Designing an antibody against a Streptomyces sigma-70-like protein

The binder, an antibody Fv, covers a largely helical surface of a sigma-70-like protein from Streptomyces, where nonpolar side chains mix with arginines and a short tail ends the chain. Every structure and binding verdict here comes from computation rather than experiment.

Target: MLGYKAFCLRNENRYIQYARARSLEPVRARAVVESVLQTLVMQWPQIMSSDRPAFEAWEVLVCRVAAAAREARRGCDGQGRDTVHQALSGLEADVVLLRYRLSLSPAETADLMGLEVPEVTVSLRKGVSALLAPA

Starting design: VH: EVKLEESGGGLVQPGGSMKLSCVASGFKFNNYAMNWVRQSPEKGLEWVAEIGEENGKIVTYYAESVKGRFTISSDKSKRSVYLQMNNLRAEDTGIYFCSLLLLFILYWGQGTLVTVSS VL: QAVVTQESALTTSPGETVTLTCRSSTGAVTNGHGPNWVQEKPDHLFTGLIGGTDFRLPGVPARFSGSLIGDKAALTITGAQTDDEAIYFCALRLSNRWVFGGGTKLTVL

The predicted pose of the binder on its target:
């Protein structure tokens, strides 16, 4: 079982890499992740008692990064570099981004997102199929 | 299904020029790269050039053996890529494949033969 | 200049498991190198099998799988069939260039 400090040491850098891949600037990405980790410490008992603690934490990150990405784009609409999330949404978009942009293995992706490897494999297949489909 | 159709190969004398074309179809995702790869008996498969997009700008890369002689270009509206080959040499002889990099997957065309011989 | 090395030839039998490997002169092969595996059959018919280390392309039989083993990329055929006799190339993305191995000729007796 991972405590809060161990969780942060394990995941903080990859959370920042995810925020950067979602087109956030370096300073903003770090600030968003710090905000996420502060939320996680306040909710740590509830998170650790849930069915999938790492996934609950991941969802806080995704929600916060998505809001920040929308705010960044208001100044530069349509200029984001995250073409995966422009074309796809949900878990499939995140799995494609982590595997494609960040080159994580299926196991590393599963660990970061709090999923099982088969879920990552299915989500990747669905996401790639959707992107490859004819117009 | 992803389809790639090459054209433009043939016989050319050393020092001559030739232009290859490739049309890609059967997919909707717009963030892709196009490659030329050639095959010869002596060198096997050899990557030649790539055209893609980074930060909204066209970027190109070339193998050292063809720099200054070959130019890769594209027409994104036609999903087409071109390879202008100038000052051709005998060692440029081979089968030239168009290869599409879509996400992390390479797709392959049928190839077009280029023969550089007197 | 980076070199990608594969076995020149391997022989297997129907029903056997065979593993082809792909080594880089620059060091350990990682997911960031984007290993791709391509099958060549006569006459120069190229079919993609695996992209991104382990992603099996649509329509590719389940007996083909990709992985990293030690410092190398690997293509494993579990339960080889006679029509798997072909030449198999790996490709790695090294320093913004694609580098191909010399190909492995697989014979299925």
């Amino acid at each position: 079982m991972l405590g809060y400090k161990a969780f942060c040491l394990r995941n903080e850098n990859r959370y920042i890499q995810y925020a950067r891949a979602r087109s956030l600037e370096p300073v903003r990405a770090r600030a968003v992740v710090e905000s996420v980790l502060q939320t996680l410490v306040m909710q740590w008992p509830q998170i650790m008692s849930s069915d999938r603690p790492a996934f609950e934490a991941w969802e806080v990150l995704v929600c916060r990064v998505a809001a920040a990405a929308r705010e960044a784009r208001r100044g530069c609409d349509g200029q984001g570099r995250d073409t995966v999330h422009q074309a796809l949404s949900g878990l499939e978009a995140d799995v494609v981004l982590l595997r494609y942009r960040l080159s994580l293995s299926p196991a590393e992706t599963a660990d970061l997102m709090g999923l099982e490897v088969p879920e990552v494999t299915v989500s990747l297949r669905k996401g790639v199929s959707a992107l490859l489909a004819p117009a | 299904e992803v389809k790639l159709e090459e054209s433009g190969g043939g016989l050319v004398q050393p020092g001559g020029s030739m232009k290859l074309s490739c049309v890609a179809s059967g997919f909707k995702f717009n963030n892709y790269a196009m490659n030329w790869v050639r095959q010869s008996p002596e060198k096997g498969l050899e990557w030649v050039a790539e055209i893609g997009e980074e930060n909204g700008k066209i970027v190109t890369y070339y193998a050292e053996s063809v720099k200054g002689r070959f130019t890769i270009s594209s027409d994104k509206s036609k999903r087409s890529v071109y390879l202008q080959m100038n000052n051709l040499r005998a060692e440029d002889t081979g089968i030239y494949f168009c290869s599409l990099l879509l996400l992390f997957i390479l797709y392959w065309g049928q190839g077009t033969l280029v023969t550089v011989s007197s | 200049q980076a070199v990608v090395t594969q076995e020149s030839a391997l022989t297997t039998s129907p029903g056997e498991t065979v593993t082809l490997t792909c080594r880089s002169s620059t060091g350990a092969v990682t997911n960031g190198h984007g290993p791709n595996w391509v099958q060549e059959k006569p006459d120069h018919l190229f079919t993609g099998l695996i992209g991104g280390t382990d992603f099996r392309l649509p329509g590719v039989p389940a007996r083909f799988s990709g992985s990293l083993i030690g410092d190398k990329a690997a293509l494993t055929i579990t339960g080889a069939q006679t029509d798997d006799e072909a030449i198999y190339f790996c490709a790695l993305r090294l320093s913004n260039r694609w580098v191909f191995g010399g190909g492995t000729k697989l014979t299925v007796l």

Numbering is sequential along each chain. Each round is compared with the working design, the best so far.

1. Q: Is it true that asparagine in place of heavy-chain Leu103 would leave binding unaffected? A: No, predicted binding drops sharply. This CDR-H3 leucine rests against target Tyr100, Val128 and Leu131, whereas asparagine yields no reliable pose. A polar amide probably suits that greasy patch poorly.

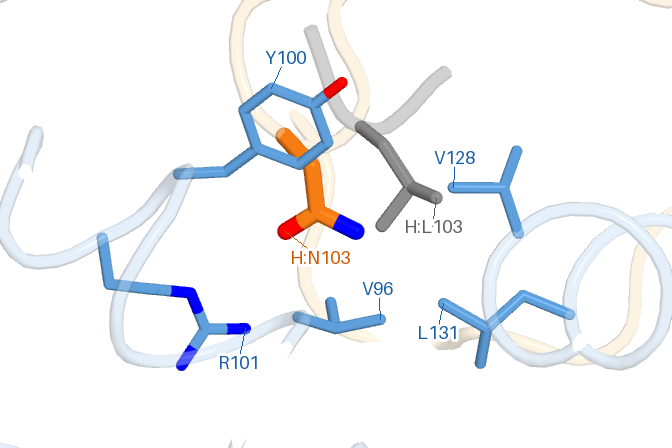
Asparagine in place of heavy-chain Leu103 near target Tyr100, Val128 and Leu131, with the old side chain gray, the new orange and the target blue. The close-ups each come from a single predicted structure, whose polar contacts are dashed; the description keeps to bonds found in a majority of the models.

2. Q: What is the call on aspartate in place of heavy-chain Asn31, with alanine in place of light-chain Gly32? A: Keep both; predicted binding improves. In CDR-H1, aspartate retains asparagine's hydrogen bond to target Thr83 and adds a salt bridge to Arg101. The CDR-L1 alanine, like glycine, only grazes target Ser103. Heavy-chain Tyr107 gains target Leu132, while heavy-chain Leu103 loses target Val128. The pair enters the working design, though neither mutation can claim the credit alone.

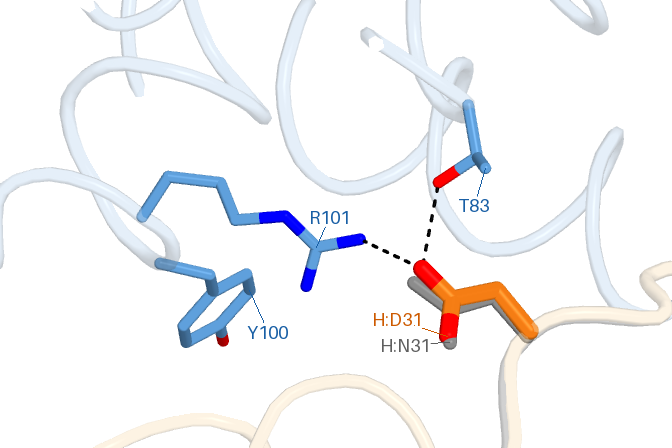
Aspartate in place of heavy-chain Asn31, near target Thr83 and Arg101.

3. Q: Histidine in place of heavy-chain Phe29: keep or toss? A: Toss; modelled binding worsens. This CDR-H1 phenylalanine lies against target Thr83, Ala87 and Leu131, with a backbone hydrogen bond to Leu131. Histidine loses that bond and the Ala87 contact, perhaps because its ring is smaller and more polar.

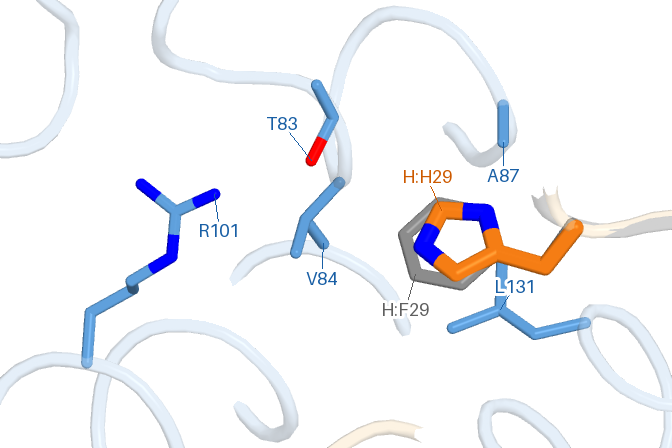
Histidine in place of heavy-chain Phe29, near target Thr83, Ala87 and Leu131.

4. Q: Would passing over isoleucine in place of heavy-chain Leu102 mean missing a better binder? A: Yes, it is predicted to bind better and joins the working design. The CDR-H3 leucine now only brushes target Leu132, while isoleucine settles against it. Branching nearer the backbone may position the same nonpolar bulk better.

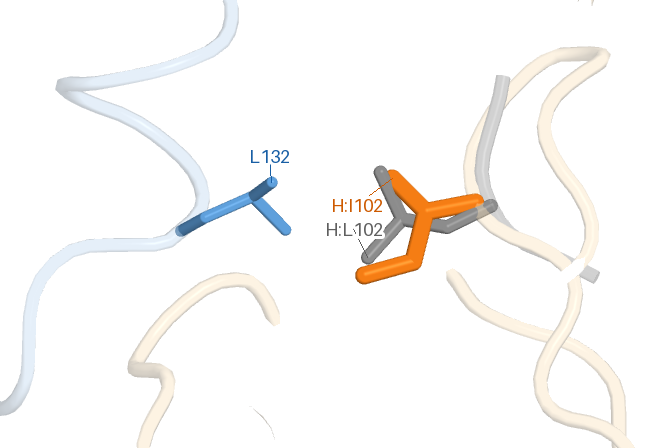
Isoleucine in place of heavy-chain Leu102, near target Leu132.

5. Q: Is leucine in place of heavy-chain Phe104 a help, a hindrance or neither? A: Neither, by prediction, so phenylalanine stays. Both side chains lean on target Tyr100, suggesting that this CDR-H3 contact does not require an aromatic ring.

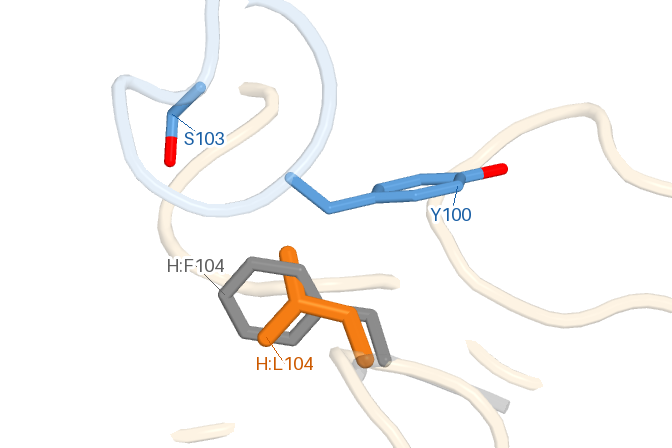
Leucine in place of heavy-chain Phe104, near target Tyr100 and Ser103.

6. Q: Would histidine in place of heavy-chain Gly26, with isoleucine in place of heavy-chain Phe29, leave binding unaffected? A: No, computed binding falls steeply. The CDR-H1 histidine, like glycine, merely skims target Leu132, Ala133 and Pro134. Isoleucine holds target Leu131 but gives up Thr83 and Ala87. That shorter reach may matter, but this round cannot separate the mutations.

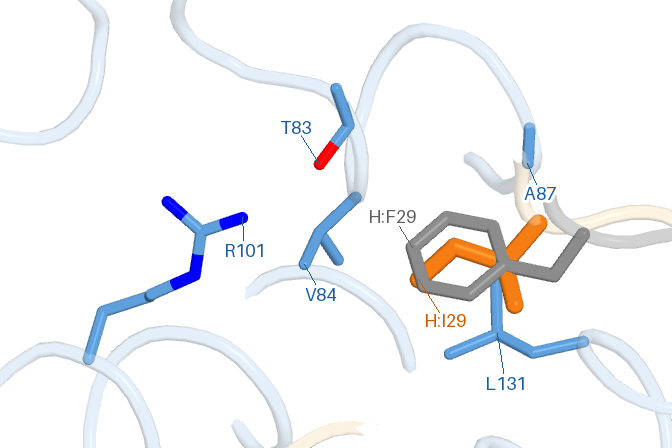
Isoleucine in place of heavy-chain Phe29, near target Thr83, Ala87 and Leu131.

7. Q: What is the call on leucine in place of heavy-chain Phe29, with tryptophan in place of heavy-chain Tyr107? A: Cut; predicted binding is far worse. Leucine retains the backbone bond to target Leu131 but none of phenylalanine's packing. In CDR-H3, tryptophan meets target Leu132 just as tyrosine does. The lost packing is the likelier cause, although tryptophan may contribute.

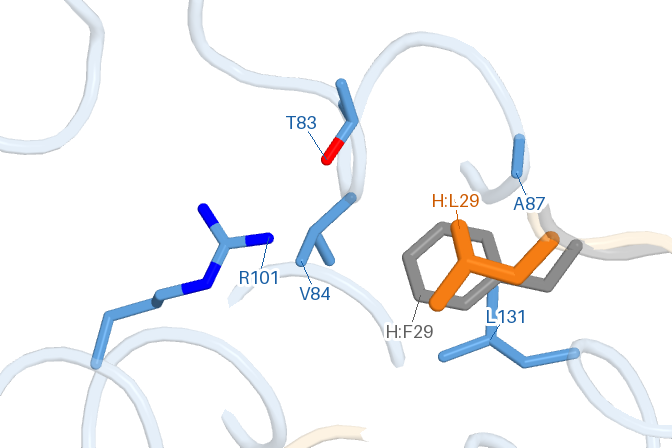
Leucine in place of heavy-chain Phe29, near target Thr83, Ala87 and Leu131.

8. Q: Leucine in place of heavy-chain Lys28: keep or toss? A: Toss; expected binding worsens. This CDR-H1 lysine touches target Ala135 and forms a backbone hydrogen bond with Ala133. Leucine keeps both, adding contact with Pro134 and a backbone bond to Leu131. However, heavy-chain Ile102 loses target Leu132, which may outweigh those gains.

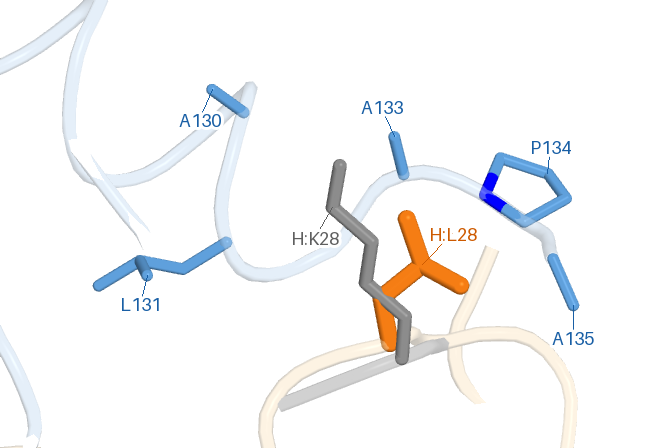
Leucine in place of heavy-chain Lys28, near target Leu131, Ala133, Pro134 and Ala135.

9. Q: Would skipping valine in place of heavy-chain Lys28 mean missing a better binder? A: No, predicted binding declines. Valine makes the same contacts as leucine and also presses on target Leu131, yet heavy-chain Ile102 again loses target Leu132. A tighter hold on the tail may come at the expense of packing nearby.

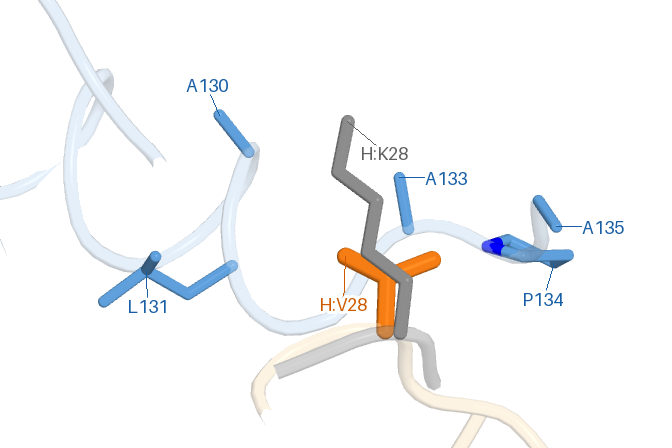
Valine in place of heavy-chain Lys28, near target Leu131, Ala133, Pro134 and Ala135.

10. Q: Does tyrosine in place of heavy-chain Asp31 help, hinder or do neither? A: It hinders modelled binding. Tyrosine still touches target Thr83, but trades the hydrogen bond there and the Arg101 salt bridge for a hydrogen bond to Gln86. The ring may be too long for close polar pairing with Thr83.

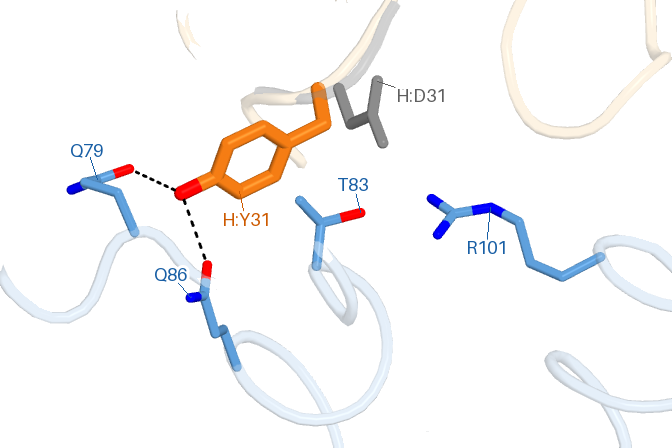
Tyrosine in place of heavy-chain Asp31, near target Thr83, Gln86 and Arg101.

11. Q: Is it true that serine in place of heavy-chain Asp31 would leave binding unaffected? A: Yes, the prediction is essentially unchanged, and aspartate stays. Serine preserves the packing and hydrogen bond with target Thr83 without the Arg101 salt bridge. Small size and that hydrogen bond therefore seem more important than charge.

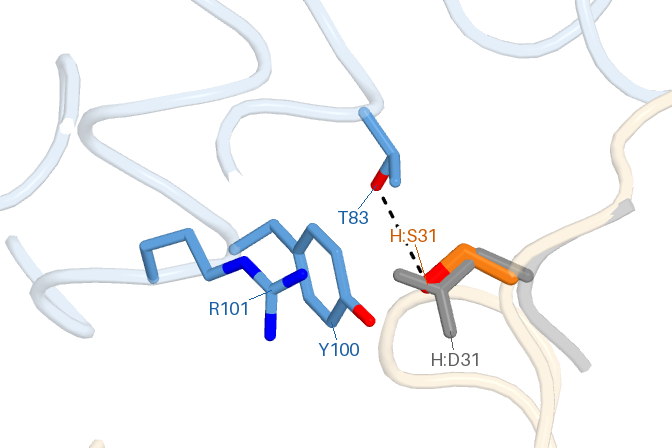
Serine in place of heavy-chain Asp31, near target Thr83 and Arg101.

12. Q: What is the call on tyrosine in place of heavy-chain Leu103? A: Cut; computed binding is much worse. Tyrosine keeps leucine's contact with target Tyr100 and also reaches Val84 and Val96, so the contacts do not explain the loss. Taken with asparagine, this suggests a site that tolerates neither polarity nor extra bulk well.

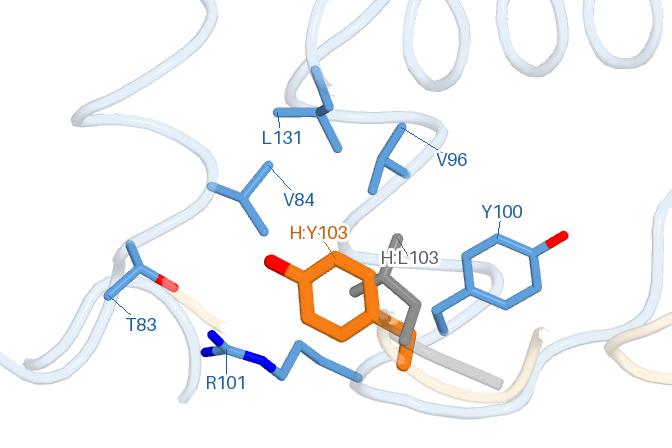
Tyrosine in place of heavy-chain Leu103, near target Val84, Val96 and Tyr100.

13. Q: Leucine in place of heavy-chain Phe29, with methionine in place of light-chain Phe55: keep or toss? A: Toss; predicted binding falls sharply. Before the change, the heavy-chain ring spans target Thr83, Ala87 and Leu131, and the CDR-L2 ring covers target Leu124 and Val128. Afterwards no dependable pose emerges. Leucine here has already appeared in a poor pairing, so methionine's own effect is unknown.

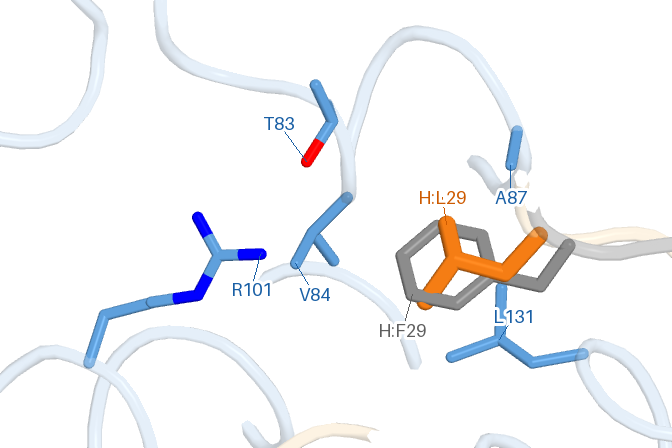
Leucine in place of heavy-chain Phe29, near target Thr83, Ala87 and Leu131.

14. Q: Would leaving out tyrosine in place of light-chain Phe55 mean missing a better binder? A: Yes, predicted binding improves, and tyrosine enters the working design. Both rings sit against target Leu124 and Val128. The hydroxyl shows no new hydrogen bond, so these contacts leave the gain unexplained.

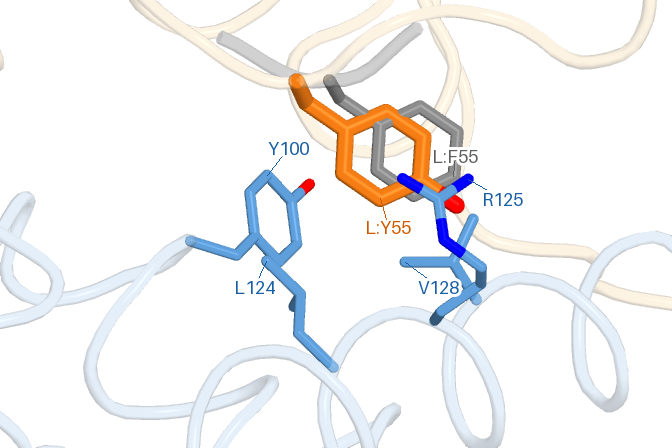
Tyrosine in place of light-chain Phe55, near target Leu124 and Val128.

15. Q: Is glutamate in place of light-chain Arg56 a help, a hindrance or neither? A: A hindrance to expected binding. The CDR-L2 arginine makes a backbone hydrogen bond with target Arg125, despite their like charges. Glutamate could in principle attract Arg125, but finds no lasting contact. Heavy-chain Leu103 also loses target Val128 and Leu131, and heavy-chain Phe104 loses target Arg99, so the arginine may steady the wider interface.

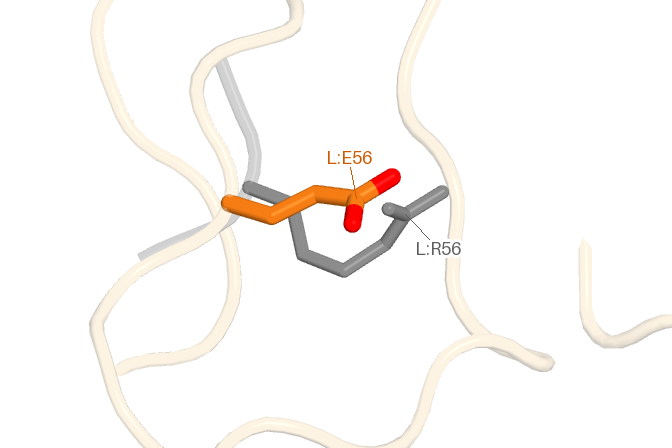
Glutamate in place of light-chain Arg56, with no target residue close enough to draw.

16. Q: Would isoleucine in place of heavy-chain Phe29, on its own, leave binding unaffected? A: No, modelled binding drops steeply. Phenylalanine now contacts target Thr83, Val84, Ala87 and Leu131; isoleucine touches only Leu131 and loses the backbone bond. Heavy-chain Leu103 and Phe104 shed the same contacts as in round 15. This mutation alone could thus account for round 6, probably because it lacks the ring's reach.

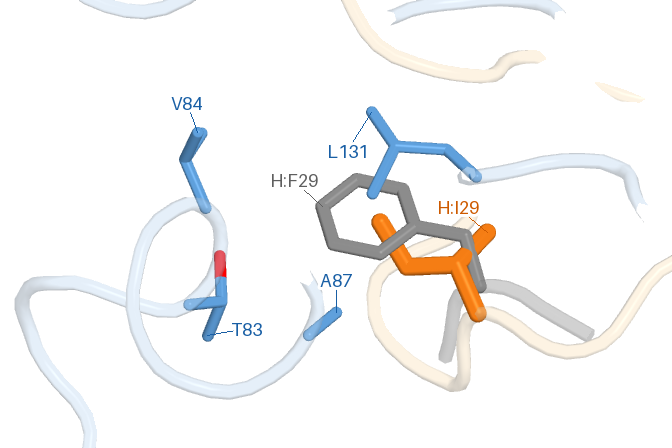
Isoleucine in place of heavy-chain Phe29, near target Thr83, Val84, Ala87 and Leu131.

The best design comes from round 14 and carries heavy-chain Asp31 and Ile102 with light-chain Ala32 and Tyr55. It is predicted to bind far better than the start, with a confidently modelled interface.

Final design: VH: EVKLEESGGGLVQPGGSMKLSCVASGFKFNDYAMNWVRQSPEKGLEWVAEIGEENGKIVTYYAESVKGRFTISSDKSKRSVYLQMNNLRAEDTGIYFCSLLILFILYWGQGTLVTVSS VL: QAVVTQESALTTSPGETVTLTCRSSTGAVTNAHGPNWVQEKPDHLFTGLIGGTDYRLPGVPARFSGSLIGDKAALTITGAQTDDEAIYFCALRLSNRWVFGGGTKLTVL

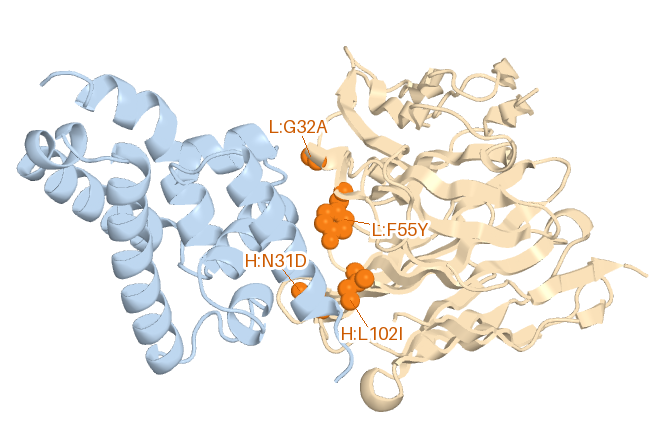
The whole final complex, with the target pale blue, the binder pale orange and side chains that differ from the start as orange spheres.

What does this target want? The predictions favor well-fitted nonpolar side chains: heavy-chain Phe29 across target Thr83, Val84, Ala87 and Leu131; heavy-chain Leu103 against target Tyr100, Val128 and Leu131; and heavy-chain Ile102 on target Leu132. Light-chain Tyr55 suits target Leu124 and Val128, while heavy-chain position 104 accepts phenylalanine or leucine.

Among polar residues, they favor aspartate or serine at heavy-chain position 31, hydrogen-bonded to target Thr83, and retaining heavy-chain Lys28 and light-chain Arg56. They argue against replacing heavy-chain Phe29 with smaller side chains, putting polar or bulky residues at heavy-chain position 103, or assuming that extra contacts or an opposite charge will improve binding.